# Mutating a minibinder against transcription elongation factor GreA

The starting design was a three-helix minibinder of 66 residues, modelled against the bacterial transcription elongation factor GreA.

Target sequence: MNKTPFTKQGYENLVNEQKELTKTRVDAVANLKTAREMGDLSENAAYRVARSKLSSVDRRLRFLTKILDNAYIMKVDFKGIVDVGCLVTVETNTANQTYQIVNSHESDIANGKISYYSPVGRALIGKRVNDVFEVTTPNGKISYKIKEIKIAS

Starting design: MTADELEEELIEIAKEFLKHMEAGNKKKAKKKAKEFDKVYKEYKKLTGESMDEIIERVLESIPPSQ

Predicted structure:
């Protein structure tokens, strides 16, 4: 079984989500029992919403358990190269951008967290400051130059 | 109303239903469930989707750890 790397914060976020969903599950079970009492079950929105909510919580909990069982926290030994957990500032033809390289389960493109499996993330792994490279996207090629590499703390 | 507008309405009704269930207010929760049923009937006419299909999508828009 192959373990996958996470940032410390990414791992802790998932553990916290697991804890919160466990609490939510208690309420979801109670709500399902209550909804069964509200009327005919065949087309009863109350029952169907409550059932689907519990199913969603259980599905997410099972998923989180599987991920966390296979996770390890990557300890970054910075040697001047881009690796998982690094904050990388790049120059493009339009603007400078800062990315954090993360596990796909931590991905948040709006906040600059990109997966190491993504085209840009894969291209960044192993690069050094001042390296220049291109990434092919559906809309064409984007040229990058690495300006800065930091370790997120 | 459009299907998108009805879907947004179904999302809000489900949020209020869950809020009332969590607060233990069975009367208000039942009222919201009836509102959901009414809006869903209009939604089904436009989309043909089952109640389970729309509920699953509606719950995806609500944080699981409310």
């Amino acid at each position: 079984m192959n373990k996958t790397p996470f940032t410390k914060q990414g791992y802790e976020n998932l553990v916290n989500e697991q804890k919160e969903l466990t609490k939510t599950r208690v309420d979801a079970v109670a709500n399902l029992k209550t909804a069964r009492e509200m009327g005919d079950l065949s087309e009863n929105a109350a029952y169907r919403v409550a059932r689907s909510k519990l199913s969603s919580v259980d599905r997410r909990l099972r998923f989180l358990t599987k991920i966390l069982d296979n996770a390890y926290i990557m300890k970054v030994d910075f040697k001047g190269i881009v690796d998982v957990g690094c904050l990388v500032t790049v120059e493009t033809n339009t603007a400078n951008q800062t990315y954090q390289i993360v596990n796909s389960h931590e991905s948040d493109i709006a906040n600059g967290k990109i997966s190491y499996y993504s085209p840009v993330g894969r291209a960044l792994i192993g690069k050094r400051v001042n390296d220049v490279f291109e990434v092919t996207t559906p809309n064409g090629k984007i040229s990058y130059k690495i300006k800065e590499i930091k370790i997120a703390s | 109303m459009t299907a998108d507008e009805l879907e947004e309405e179904l999302i809000e009704i489900a949020k209020e239903f869950l809020k009332h269930m969590e607060a233990g207010n069975k009367k208000k929760a039942k009222k919201k469930a009836k509102e959901f049923d009414k809006v869903y009937k209009e939604y089904k006419k436009l989309t043909g989707e089952s109640m389970d299909e729309i509920i699953e999508r509606v719950l995806e828009s609500i944080p699981p750890s409310q």

Binder helix 1 laid F17 and L18 against target V49, and M21 against target N31, T34, A35 and M38. Helix 2 touched target M38, A45 and A46, while helix 3 ran along target R48 to K53, with binder D52 forming salt bridges to target R48 and R51.

All structures and binding effects described here were predicted, not measured. Each round mutated the binder's parent sequence, the best design up to that point.

## 1. L18D and F36L

With L18D and F36L, the design was predicted to bind more weakly. In the parent, L18 had rested on target V49 and F36 on target A45, but the variant had no reliable placement. A carboxylate beside valine was a plausible cause, although the two mutations were not separated.

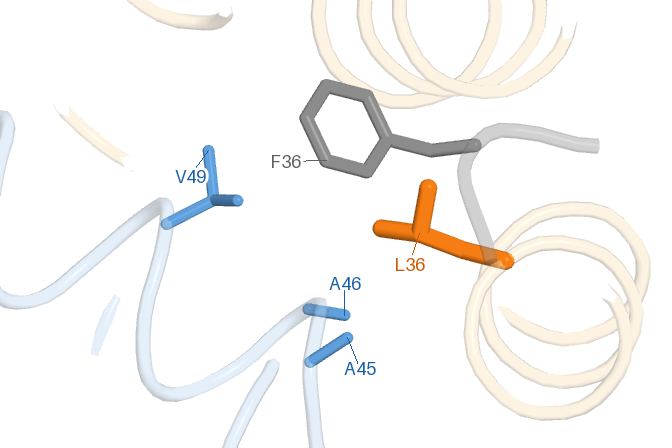
F36L near target A45, A46 and V49, with the old side chain gray, the new one orange and target residues blue. The close-ups each come from a single predicted structure, whose polar contacts are dashed; the discussion ignores those that don't recur across predictions.

## 2. M21R and L59N

M21R and L59N were predicted to impair binding severely. M21 had lain across target N31, T34, A35 and M38, and L59, in helix 3, against target S52 and K53. No dependable complex emerged, perhaps because both nonpolar side chains gave way to groups that are costly to bury.

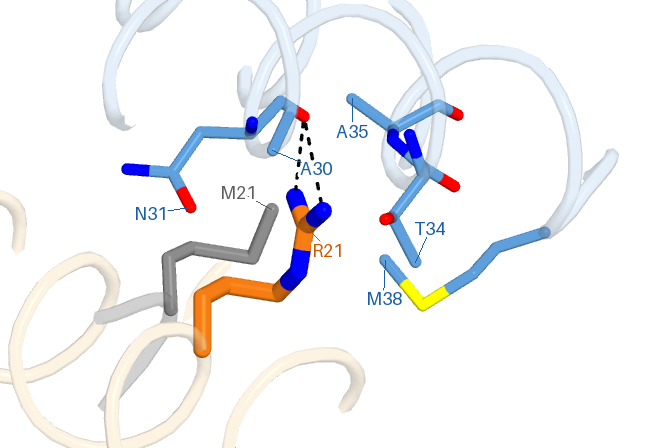
M21R beside target N31, T34, A35 and M38.

## 3. A14I and S65N

Predicted affinity increased with A14I and S65N, and both entered the parent sequence. In helix 1, isoleucine reached target V49, where alanine had made no stable contact. In the tail, serine had only grazed target L21 and T24, whereas asparagine leaned on the former and hydrogen-bonded to the latter. Either gain could have contributed.

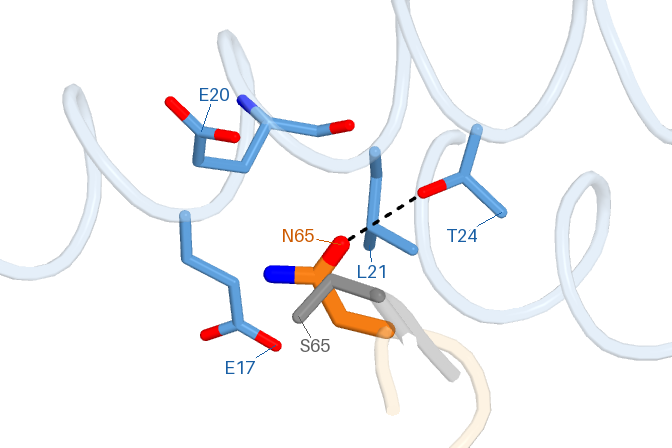
S65N near target E17, E20, L21 and T24.

## 4. D37M and E56D

The variant carrying D37M and E56D ranked higher and became the parent. In helix 2, D37 had by then been lying against target S42, and methionine instead met the methyl group of target A45. In helix 3, the shorter aspartate hydrogen-bonded to target S52, which glutamate had merely brushed. Their individual shares remained unknown.

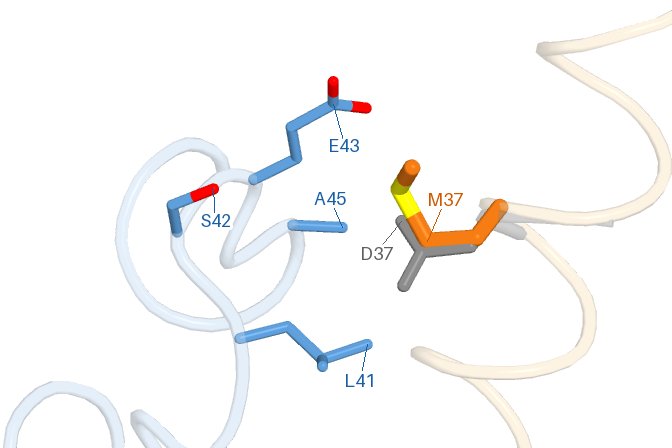
D37M near target L41, S42, E43 and A45.

## 5. M21E and M51L

The predicted effect of M21E and M51L was strongly negative. M21 had covered the target patch around A35, and M51, in helix 3, had contacted target E43, A45 and R48. The variant could not be placed with confidence. Burying a charge at position 21 seemed the likelier problem, though branched leucine may also have fitted poorly.

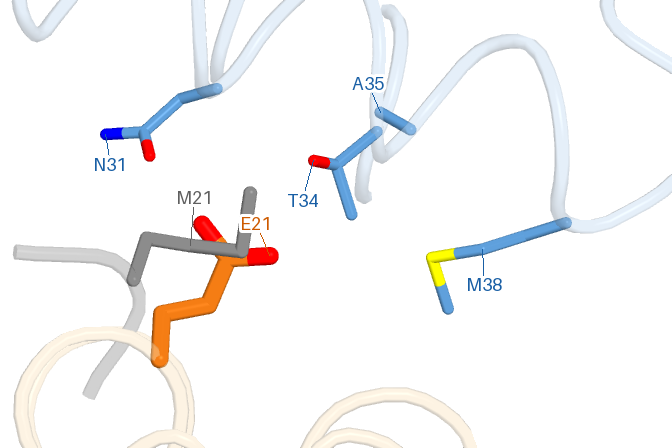
M21E beside target N31, T34, A35 and M38.

## 6. L18A and S61V

L18A with S61V ranked far lower. Leucine had spanned target V49 and K53, while alanine held no contact, and position 61 in helix 3 stayed clear of the target with either residue. Binder M51 also lost target E43, and binder P64 lost target R60. The missing leucine offered the most direct explanation.

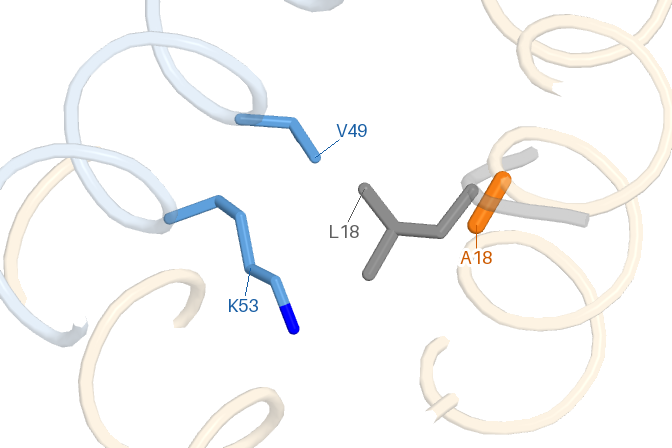
L18A opposite target V49 and K53.

## 7. F17E and M51Y

Predicted affinity decreased sharply with F17E and M51Y. The F17 ring had covered target A46 and V49, and M51 had lain along target E43, A45 and R48. No convincing arrangement remained. A charge on that nonpolar patch, a rigid ring replacing flexible methionine, or both could have been responsible.

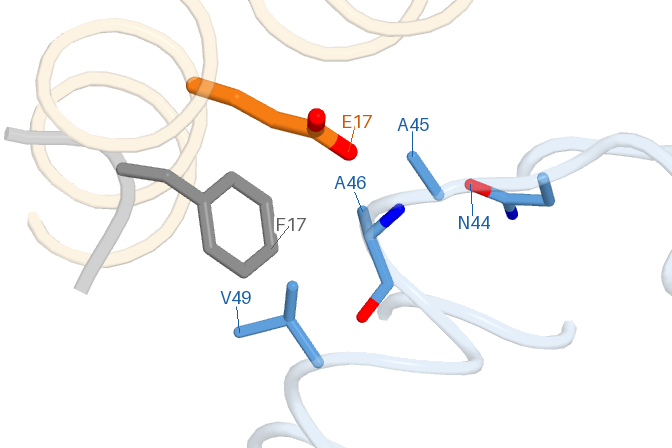
F17E near target N44, A45, A46 and V49.

## 8. I14D and N65S

I14D and N65S gave a design predicted to bind much more weakly. I14 had contacted target V49 and N65 target L21, but the new pose was uncertain. Serine had already occupied position 65 in the docked starting design, so suspicion fell mainly on the aspartate beside the target's valine.

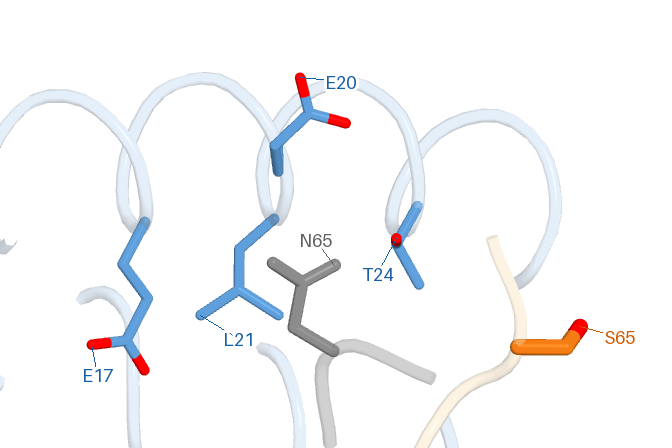
N65S near target E17, E20, L21 and T24, with the variant superimposed on the earlier design's pose.

## 9. E22N and F36L

E22N and F36L were predicted to improve binding, and both were retained. In helix 1, asparagine hydrogen-bonded to target N31, which glutamate had scarcely reached, and removed a charge that had started near target D27. Leucine preserved the contact with target A45, suggesting that L18D had been the liability in round 1.

Binder N65 gained a backbone hydrogen bond to target T24, while binder M37, M51 and P64 lost contact with target A45, E43 and V57, respectively.

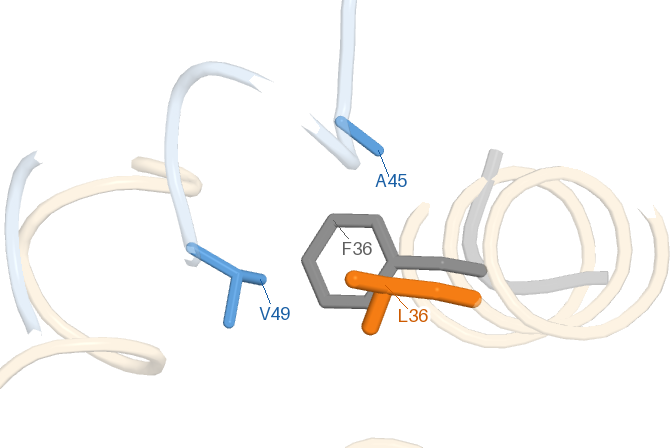
F36L beside target A45 and V49.

## 10. K30N and D56S

K30N and D56S left predicted affinity essentially unchanged, so the parent stood. In helix 2, asparagine settled against target M38, which lysine had by then only skimmed. Serine gave up the hydrogen bond to target S52, and binder L18 slipped off target V49. These changes may have cancelled, or each may have mattered little.

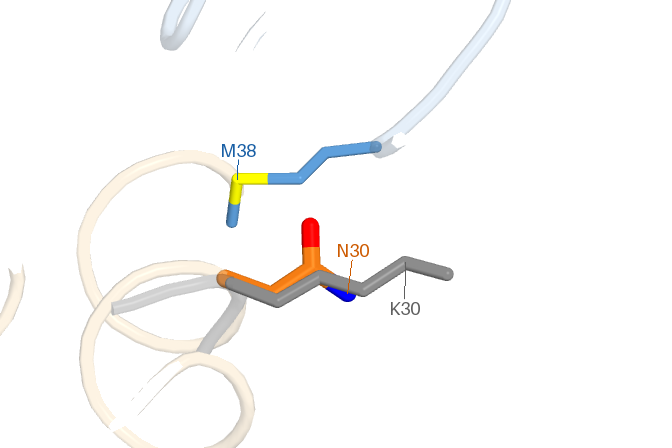
K30N beside target M38.

## 11. M21A and L59F

The combination of M21A and L59F ranked lower. Alanine surrendered methionine's broad contact and only grazed target N31. Phenylalanine kept target S52 and K53 and added V49. Binder P64 gained target R60, but binder N65 lost its backbone bond to target T24. The added contacts apparently could not offset the losses.

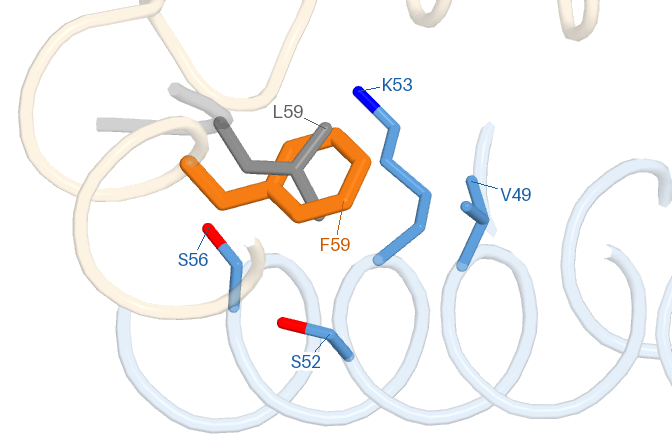
L59F near target V49, S52, K53 and S56.

## 12. L18G and N65F

L18G and N65F had a negative predicted effect. Glycine, which also tends to destabilize helices, abandoned target V49 and K53. Phenylalanine spread over target E17, E20 and L21 but lacked the backbone bond to T24, and binder Q66 lost its backbone bond to target K53. The contacts did not explain why this pair fell less than the one containing L18A.

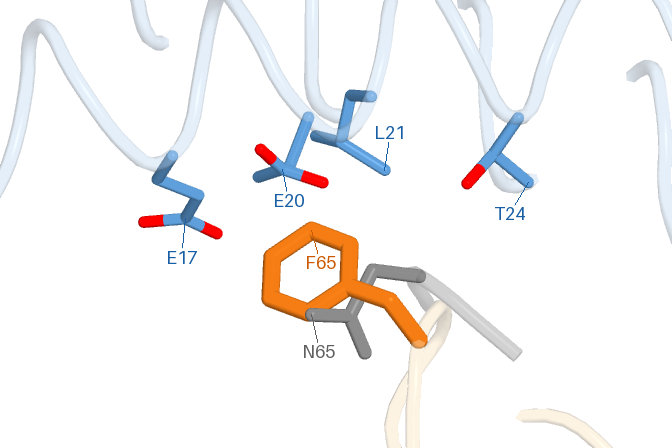
N65F against target E17, E20, L21 and T24.

## 13. I14S and F17H

Together, I14S and F17H were predicted to impair binding greatly. Serine lost target V49, while histidine still touched target A46 and V49 with a more polar ring. Binder L18 left target V49 and K53, and binder L36 left target A45, although binder M37 gained target N44 and A45. The nonpolar cluster appeared to have loosened.

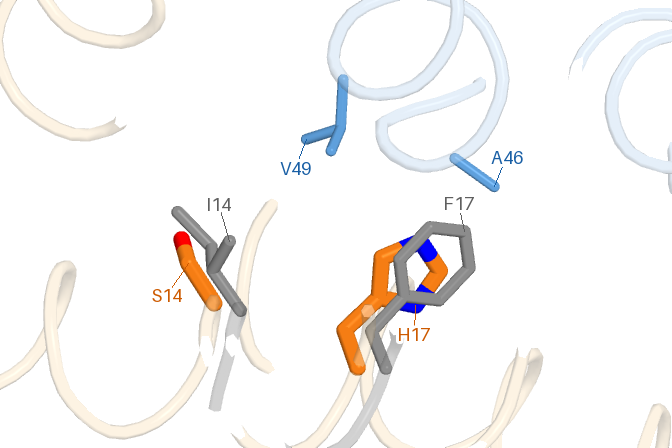
F17H and I14S beside target A46 and V49.

## 14. L59I and P64D

With L59I and P64D, the design ranked about level with the parent and was not adopted. Isoleucine, similar in size to leucine, maintained contact with target S52 and K53. In the tail, aspartate exchanged proline's backbone bond to target K53 for contact with target L21. Binder N65 and Q66 lost their backbone bonds too, perhaps offset by a new hydrogen bond from binder E60 to target S56.

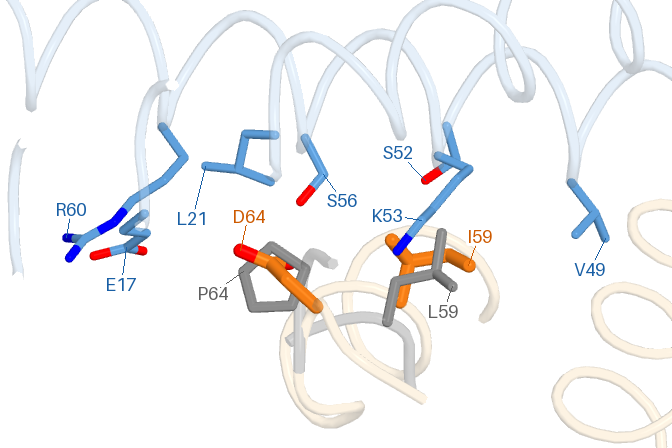
P64D and L59I near target L21, S52, K53, S56 and R60.

## 15. L36M and P64L

The predicted effect of L36M and P64L was roughly neutral, and neither was kept. Methionine added target V49 to the existing A45 contact. L64 retained the backbone bond to target K53 and reached target L21, S56 and R60. However, binder L18 lost target V49 and K53, and binder N65 its bond to target T24, so contact seemed merely redistributed.

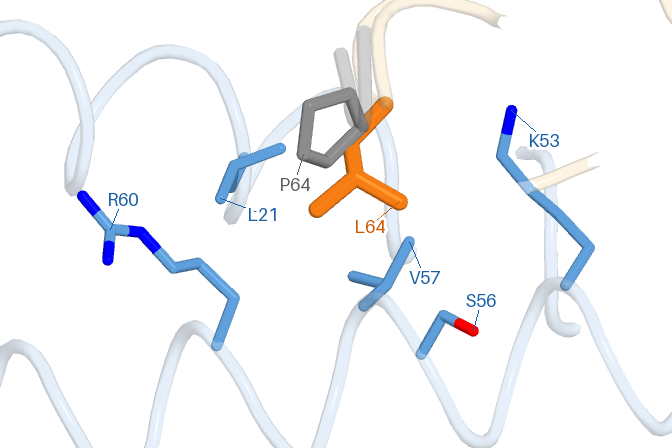
P64L near target L21, K53, S56 and R60.

## 16. N22L and L59Y

Predicted affinity decreased steeply with N22L and L59Y, and no trustworthy pose remained. Leucine could not reproduce the side-chain hydrogen bond from N22 to target N31, while tyrosine may have been too bulky or polar for the site against target S52 and K53.

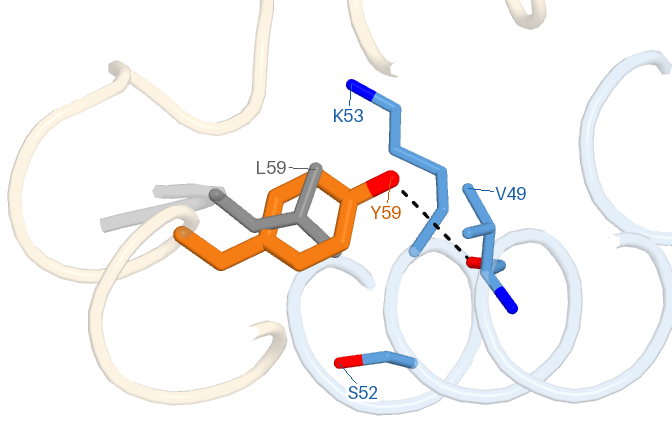
L59Y near target V49, S52 and K53.

## The resulting design and what GreA favors

The best design came from round 9 and carried A14I, E22N, F36L, D37M, E56D and S65N. It ranked far higher than the start, with a confidently predicted interface.

Final design: MTADELEEELIEIIKEFLKHMNAGNKKKAKKKAKELMKVYKEYKKLTGESMDEIIDRVLESIPPNQ

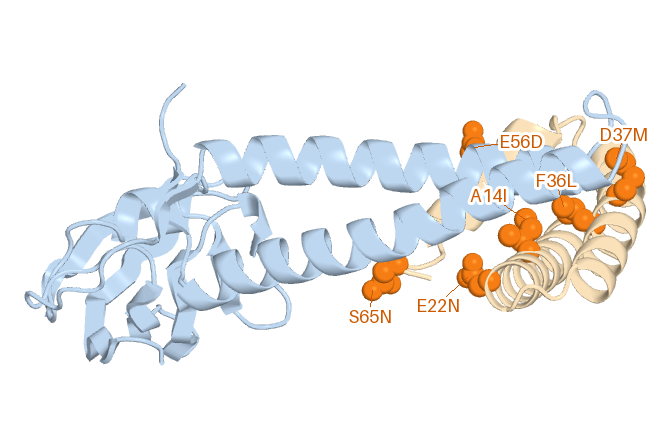
The final complex, with the target pale blue, the binder pale orange and side chains that differ from the start as orange spheres.

Because mutations came in pairs, individual preferences remained inferences. The predictions favored sizeable nonpolar side chains at binder positions 14, 17 and 18 around target V49, and methionine at 21 across target N31 to M38. Binder position 59 suited leucine or isoleucine against target S52 and K53, while 36 accepted leucine or methionine against target A45. Binder M51 lay on target A45 and R48, and neither replacement appeared in an improved design.

Around this core, the favored design had short polar residues: binder N22 at target N31, D56 at target S52 and N65 near target T24, although serine at 56 was tolerated. Binder D52 paired with target R48 and R51 but was never varied, and binder position 64 was permissive. The predictions argued against charged or small residues in the nonpolar core, and against asparagine or aromatic rings at binder position 59.